# Editing a nanobody against a DUF3253 protein

Target, a DUF3253 domain-containing protein from Pseudomonadota: MSQESEGHAPETIEQAILDLLTRREPGRTVSPMDVARALGSDHPDDWGPLMQPVRRAAVKLMKEGRLVITRKGRPVDPDDFRGVYRLSLPSDASPDDQGAGNSASV

Starting nanobody: EVKLVESGGGLVQPGGSLRLSCAASGFTISDYSFGWYRQTPGKQRDLVADIQSDDRTFYGDSVKGRFTISRDNTKNTVYLQMNSLKPEDTAVYYCAAFELDDGVVIYWGQGTQVTVSS

Computed backbone of the complex, before any changes:
Amino acid sequence: MSQESEGHAPETIEQAILDLLTRREPGRTVSPMDVARALGSDHPDDWGPLMQPVRRAAVKLMKEGRLVITRKGRPVDPDDFRGVYRLSLPSDASPDDQGAGNSASV
Amino acid sequence: EVKLVESGGGLVQPGGSLRLSCAASGFTISDYSFGWYRQTPGKQRDLVADIQSDDRTFYGDSVKGRFTISRDNTKNTVYLQMNSLKPEDTAVYYCAAFELDDGVVIYWGQGTQVTVSS
Repeated sequence: MSQESEGHAPETIEQAILDLLTRREPGRTVSPMDVARALGSDHPDDWGPLMQPVRRAAVKLMKEGRLVITRKGRPVDPDDFRGVYRLSLPSDASPDDQGAGNSASV
Repeated sequence: EVKLVESGGGLVQPGGSLRLSCAASGFTISDYSFGWYRQTPGKQRDLVADIQSDDRTFYGDSVKGRFTISRDNTKNTVYLQMNSLKPEDTAVYYCAAFELDDGVVIYWGQGTQVTVSS
């Protein structure tokens, strides 16, 4: 009865992200919509449901140091961000975040 | 309430131009992605163009070079400039807004008819 689930395996999504990052024009970021469209189709009923799985894969890859998630050009906290984001390779990002760059104290 | 209202459709001769508008209300468009889609009877909606929140654009092959998608955040409106219109561009044109938070919520307009005919 309990058969395999249908859907994209996390490793497949991770590879799609990395493939797009390596093929993009230099200096361009990749959006999660670009990844979801590549996995599904141009139609939003196909790429829309992939947006959450893409976000989860991007967070995992950032924690592994394989990409950087940015908002408005700044790296995010991968455990606490929301809104529109972009993906880039670590070599393209300027990750000098000062350590003390998070000045939003309690 | 989130609402999208398309306008600017109509009858135009081949070679003519139209500008479609998609007026948004109930939200500010600056952080949204948008798309224009078109549909003829009995077919699925086809991508015409989309624009991401950073103004990056994408066009379907059949309209590339003739159509331009744009946005004006001060008017809370997205546009589709259609030049060099052909009879095969005849369709109902729909605006879609994509709310891209954790996933996606899709909002569709009701459509505006474009007819290209002599």

The site spans target helix residues M33, D34, R37, P44, D45, W47, G48, M51, Q52 and R55, strand residue R86, and loop residues S31, D42, H43, R82, G83 and V84. It mixes nonpolar surface with arginines and aspartates.

Numbering is sequential along each chain, without an antibody scheme, and residues belong to the binder unless marked as the target's. Each step edits the best design so far, called the reference. All structures and outcomes are computed predictions, not laboratory measurements.

## Step 1: D50E/F58T/D102N/I106Y

D50 and D102 form salt bridges with target R37 and R55, respectively. F58 grazes target R37 and D42, and I106 rests on target P44. Introducing these edits is predicted to lower binding sharply. The variant cannot be placed confidently, so contacts do not explain the loss.

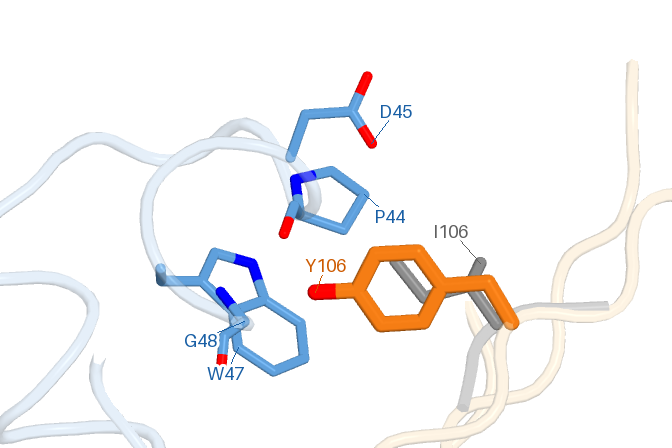
I106Y overlaid on the reference pose, with the old side chain gray, the new one orange and target P44, D45, W47 and G48 blue. These views use one predicted model apiece and draw its polar contacts as dashes; the text goes by what most predictions agree on, which may be fewer bonds.

## Step 2: D31I/R56K/F58D/F98W

R56 bonds with target T29 and D34, F98 lies against target P44 and W47, and D31 and F58 make only light contact. If the binder takes on these edits, its engagement is expected to be badly impaired. No reliable pose emerges, leaving the cause open.

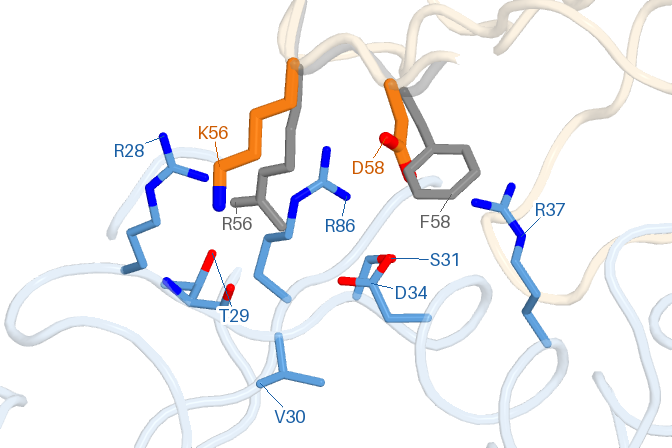
R56K/F58D overlaid on the reference pose, near target T29, D34, R37 and R86.

## Step 3: S33F/R56Q/V104N

S33 brushes target M33, R56 pairs with target D34, and V104 covers target W47, G48 and M51. With these edits introduced, predicted affinity falls. The pose is uncertain, though a polar amide may be a poor substitute for valine on that nonpolar patch.

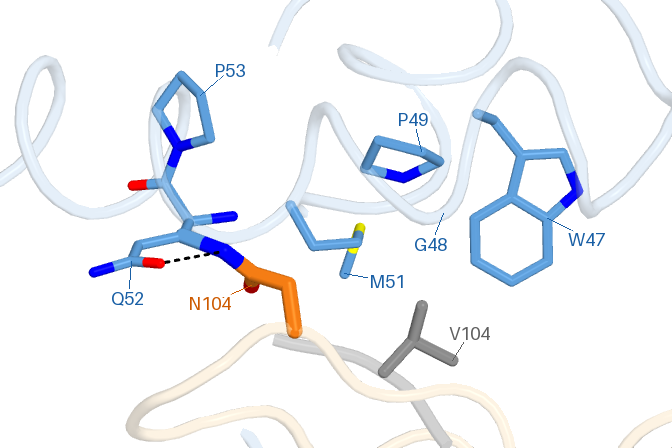
V104N beside target W47, G48 and M51.

## Step 4: S33A/R56D/F58K/D102I

R56, despite its bonds, sits near the like charges of target R28 and R86. D102 pairs with target R55, while S33 and F58 only skim the surface. These edits strengthen the modelled interaction, and the variant becomes the reference.

D56 now forms a salt bridge with target R86, and I102 lies along target Q52 and R55. A33 and K58 touch only lightly. Turning repulsion into attraction at position 56 plausibly helps, although no edit is tested alone.

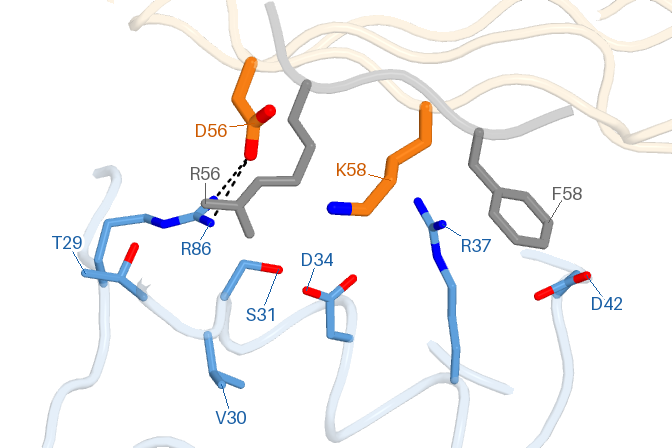
R56D/F58K among target D34, R37, D42 and R86.

## Step 5: D101G/I106V

In CDR3, D101 pairs with target R82 and I106 leans on target P44. With these edits in place, the binder is predicted to underperform the reference. G101 loses the salt bridge and V106 makes no lasting contact. F98 gains contact with target M33, apparently too little to compensate.

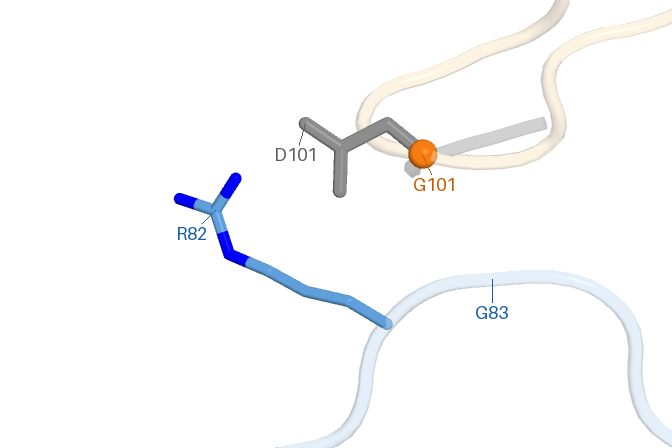
D101G beside target R82 and G83.

## Step 6: S53D/D101T

S53 grazes target V84, and D101 holds target R82. After these edits, computed affinity is lower. D53 pairs with target R71 and rests on target V84, and F98 again reaches target M33, but T101 only skims its neighbours. The lost salt bridge to target R82, shared with step 5, is the likely cost.

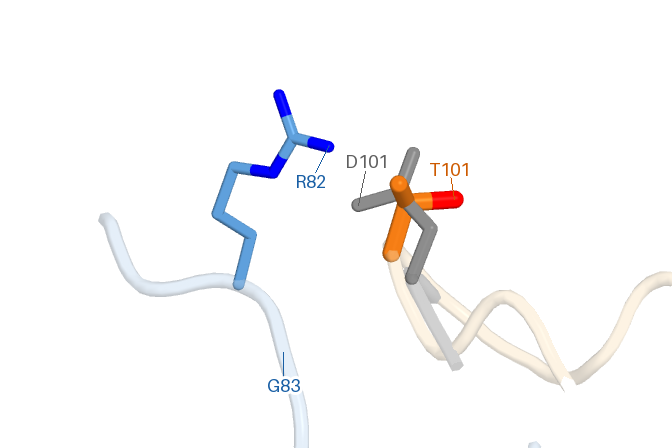
D101T beside target R82 and G83.

## Step 7: S53P/D55G

In CDR2, S53 lightly touches target V84, while D55 has no stable partner on the target. Introducing S53P/D55G is predicted to raise binding, and both edits carry forward.

P53 settles against target V84, and G55 still makes no steady contact. Proline may supply nonpolar surface and restrain the loop, while glycine may ease its turn.

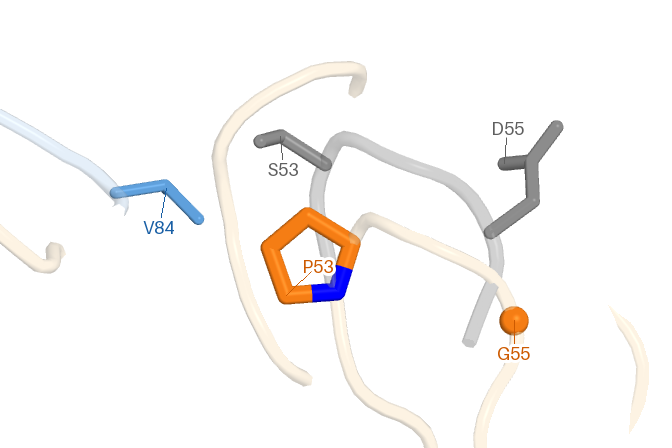
S53P/D55G with target V84.

## Step 8: D50W/P53V/I102T/G103E

D50 contacts target M33 and R37, P53 meets target V84, I102 lines target Q52 and R55, and G103 brushes target M51 and Q52. If the binder takes on these edits, its predicted engagement is severely impaired. There is no dependable pose. Crowding at position 50 or 103 is one possible cause.

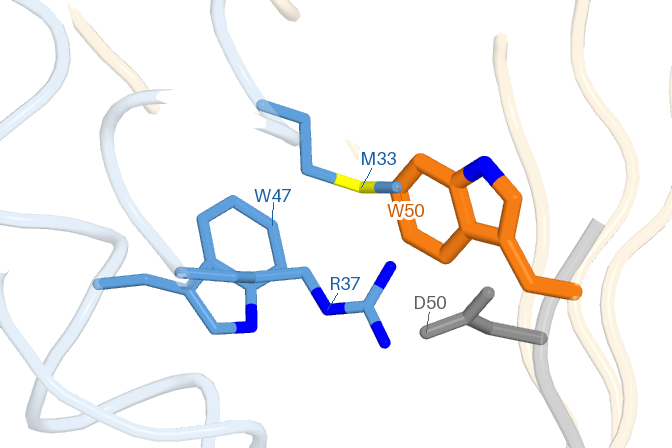
D50W among target M33, R37 and W47.

## Step 9: D50T/D54L/V105I

D50 and D54 form salt bridges with target R37 and R86, respectively, and V105 has no steady target contact. With these edits introduced, modelled affinity rises, making this the new reference.

T50 hydrogen-bonds to target R37 and stays against target M33. L54 lies on target R86, and I105 remains off the interface. Arginine offers a hydrocarbon stem as well as a charge, so with D56 already pairing with target R86, leucine may add more than another acid does.

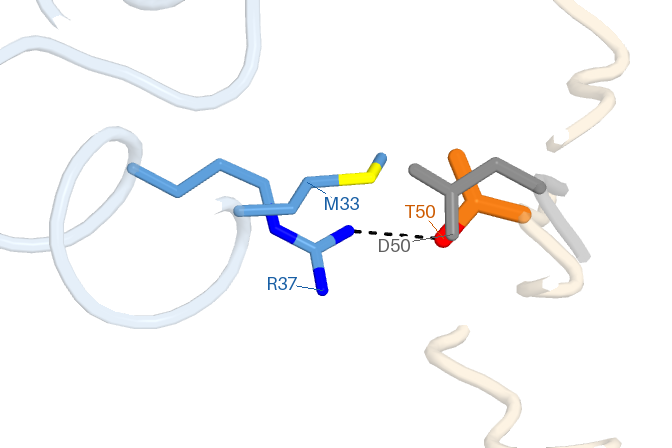
D50T beside target M33 and R37.

## Step 10: Q52E/P53V/L54D

Binder Q52 hydrogen-bonds to target S31 and D34 and touches target M33. P53 and L54 rest on target V84 and R86. These edits greatly weaken the predicted interaction.

E52 and D54 both pair with target R86, and V53 keeps target V84, but E52 now faces the like charge of target D34. Packing also lapses between T50 and target M33, and between K58 and target R37. Replacing a hydrogen-bond donor with an acid probably outweighs the new salt bridges.

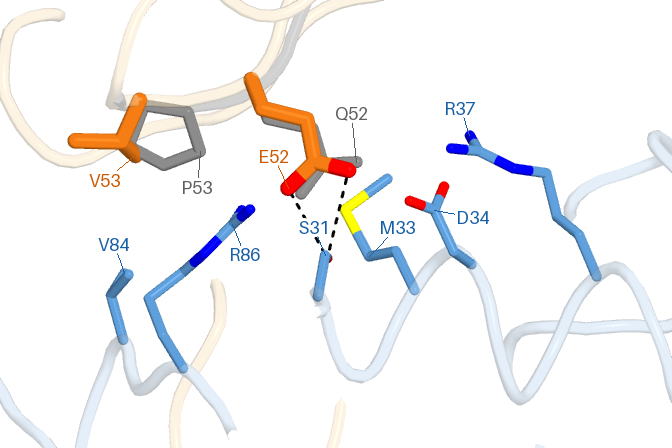
Q52E/P53V near target S31, D34, V84 and R86.

## Step 11: T50V/K58R

T50 contacts target M33 and R37. K58 pairs with target D42 and lies along target R37 despite their like charges. With these edits in place, the binder is expected to fall far short of the reference.

V50 loses the hydrogen bond and scarcely reaches target M33. R58 keeps the salt bridge and the repulsion but loses the packing. Either change around target R37 could explain the drop.

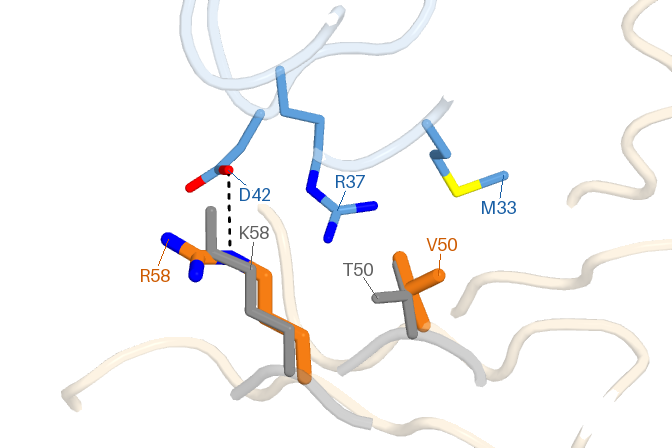
T50V/K58R with target M33, R37 and D42.

## Step 12: K58I/F98L

K58 spans target R37 and D42, and F98 nestles against target M33, P44 and W47. After these edits, predicted affinity is much lower. No trustworthy pose results, but isoleucine cannot form a salt bridge, and leucine may fill the aromatic ring's space poorly.

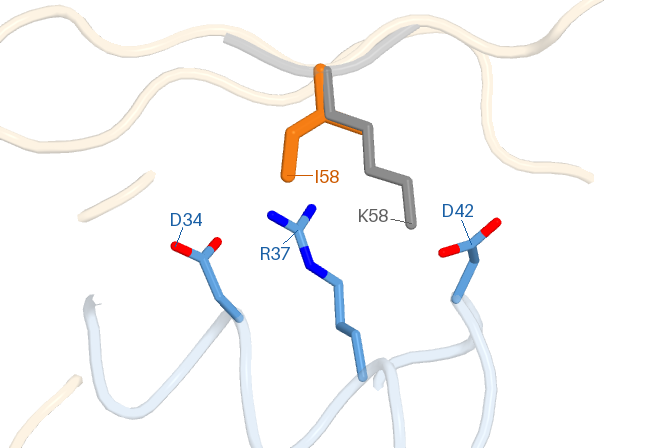
K58I overlaid on the reference pose, near target D34, R37 and D42.

## Step 13: D31T/F98Y/I102M

D31 grazes target V84, F98 occupies the patch around target W47, and I102 touches target Q52, R55 and R82. Introducing these edits is predicted to lower binding steeply. The binder's placement is unresolved, so the cost of burying tyrosine's hydroxyl is only a candidate explanation.

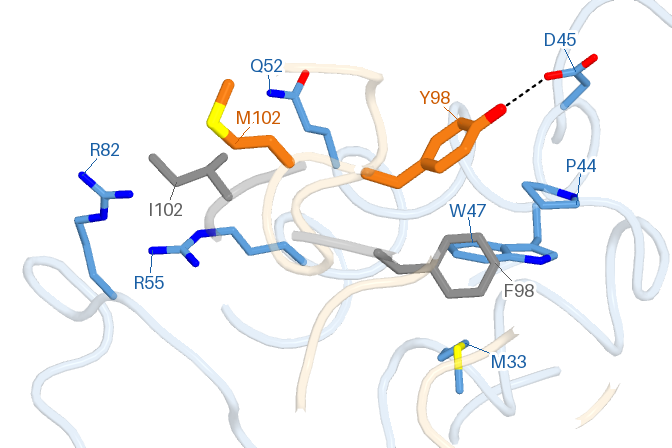
F98Y/I102M with target M33, P44, W47, Q52, R55 and R82.

## Step 14: D31F/T50F/D56Y/K58D

D31 brushes target V84, T50 bonds to target R37, and D56 and K58 pair with target R86 and D42. If the binder takes on these edits, its engagement is expected to be impaired.

F31 remains peripheral, F50 contacts target M33, R37 and W47, Y56 rests on target R86, and D58 pairs with target R37. Unedited A33, Y37 and Q52 also gain contacts. The lost polar bonds may be worth more than these gains, but the contacts do not settle it.

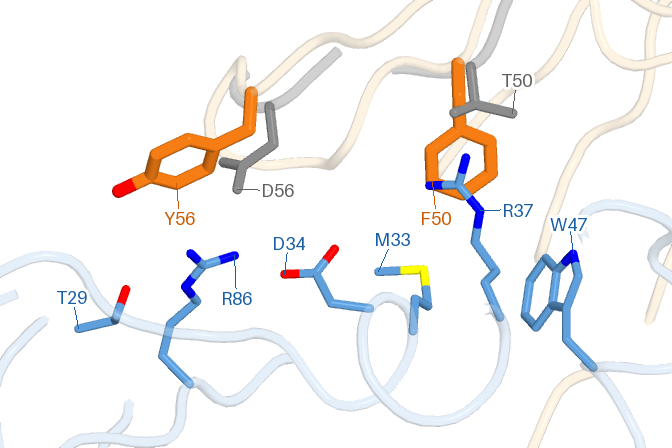
T50F/D56Y among target M33, R37, W47 and R86.

## Step 15: T50D/D56E

T50 hydrogen-bonds to target R37, and D56 pairs with target R86 close to the like charge of target D34. With these edits introduced, computed affinity holds about steady, and the reference stays.

D50 forms a salt bridge with target R37, while E56 keeps target R86 without the nearby repulsion. Both arginines retain a polar partner, which may explain the tolerance.

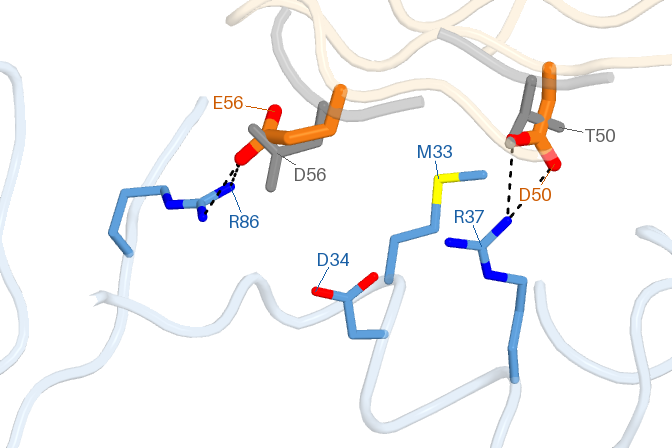
T50D/D56E with target M33, D34, R37 and R86.

## Step 16: I102N/G103W

I102 lies across target Q52, R55 and R82, and G103 just reaches target M51. This pair of edits markedly weakens the modelled interaction. Without a confident structure the reason is speculative: asparagine offers less nonpolar surface, and tryptophan may crowd or reshape the loop.

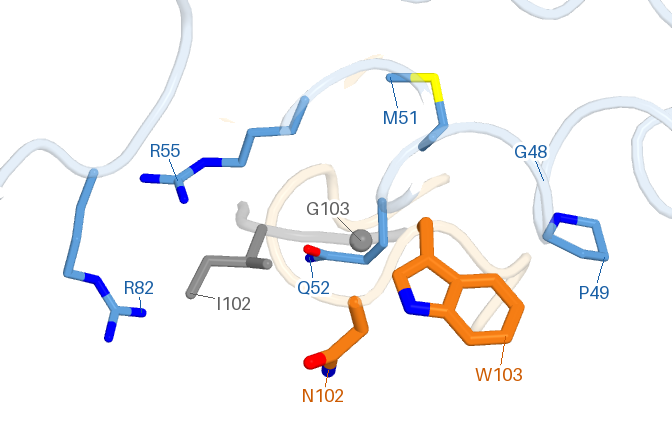
I102N/G103W near target M51, Q52, R55 and R82.

## Step 17: P53V/K58N/V104A

P53 meets target V84, K58 pairs with target D42, and V104 covers target W47, G48 and M51. With these edits in place, the binder is predicted to trail the reference by a wide margin.

V53 keeps its contact, but L100 slips off target V84. N58 touches target R37 with no salt bridge, and A104 no longer reaches target W47. These losses probably add up.

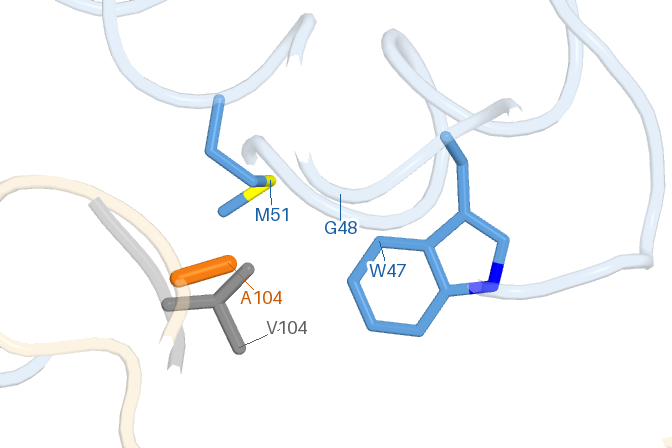
V104A beside target W47, G48 and M51.

## Step 18: D56T/K58P/F98I

D56 and K58 pair with target R86 and D42, while F98 contacts target M33, P44 and W47. After these edits, expected affinity is far lower. No convincing pose is found. Removing both charges and the ring could be responsible, and proline may also distort the backbone.

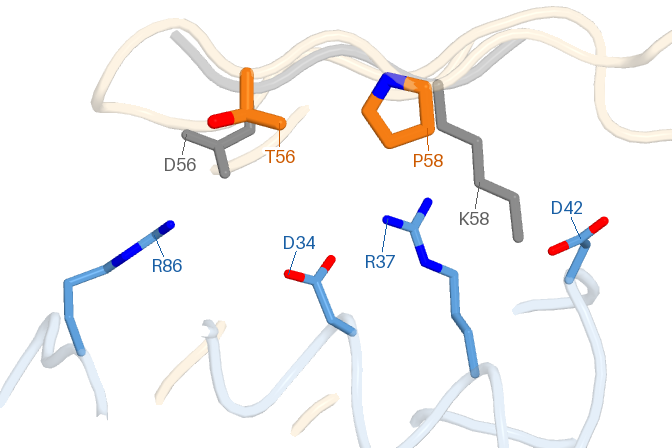
D56T/K58P overlaid on the reference pose, near target D34, R37, D42 and R86.

## Step 19: T50V/L54F/F98T/D101A

T50 bonds to target R37, L54 rests on target R86, F98 sits by target W47, and D101 holds target R82 and the backbone of target G83. Introducing these edits is predicted to cut binding drastically. The complex is too uncertain to interpret, though stripping polar partners and an aromatic ring together is a plausible cause.

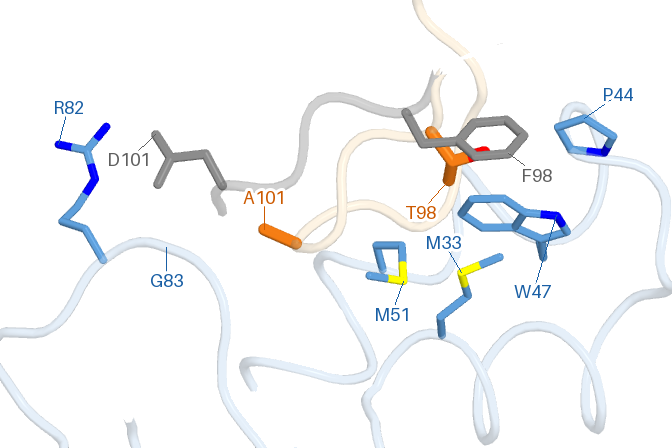
F98T/D101A overlaid on the reference pose, near target M33, P44, W47, R82 and G83.

## The final design

The best design is the one from step 9, which carries S33A/D50T/S53P/D54L/D55G/R56D/F58K/D102I/V105I. It is predicted to bind far better than the start, with a confidently modelled interface.

Final sequence: EVKLVESGGGLVQPGGSLRLSCAASGFTISDYAFGWYRQTPGKQRDLVATIQPLGDTKYGDSVKGRFTISRDNTKNTVYLQMNSLKPEDTAVYYCAAFELDIGVIIYWGQGTQVTVSS

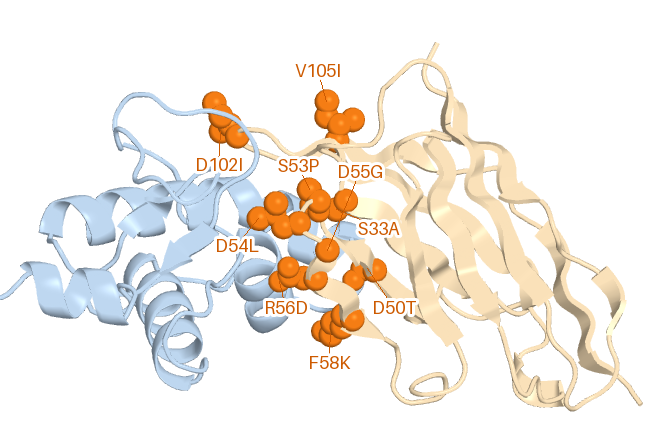
The final complex, with the target pale blue, the binder pale orange and side chains that differ from the start as orange spheres.

## What this target wants from a binder

Edits always come in groups here, so preferences at single positions are inferences.

In CDR2, the predictions favor a small polar partner for target R37 at position 50, either threonine or aspartate, and a neutral amide at 52 for target S31 and D34. They favor proline at 53 against target V84, together with glycine at 55. Target R86 appears best served by leucine at 54 and an acid at 56, while lysine at 58 reaches target D42.

In CDR3, they favor phenylalanine at 98 on target M33, P44 and W47, aspartate at 101 for target R82, isoleucine at 102 along target Q52 and R55, and valine at 104 over target W47, G48 and M51. L100 adds packing on target V84, and I106 joins framework Y37 and W108 around target P44.

The predictions argue against an acid at 52 facing target D34, bulk at 50 or 103, a smaller or polar residue at 104, and giving up the salt bridges of K58 or D101. Every variant that replaces F98 lacks a reliable pose, even with another aromatic residue there. Added contacts alone do not ensure better predicted binding when existing polar pairings are lost.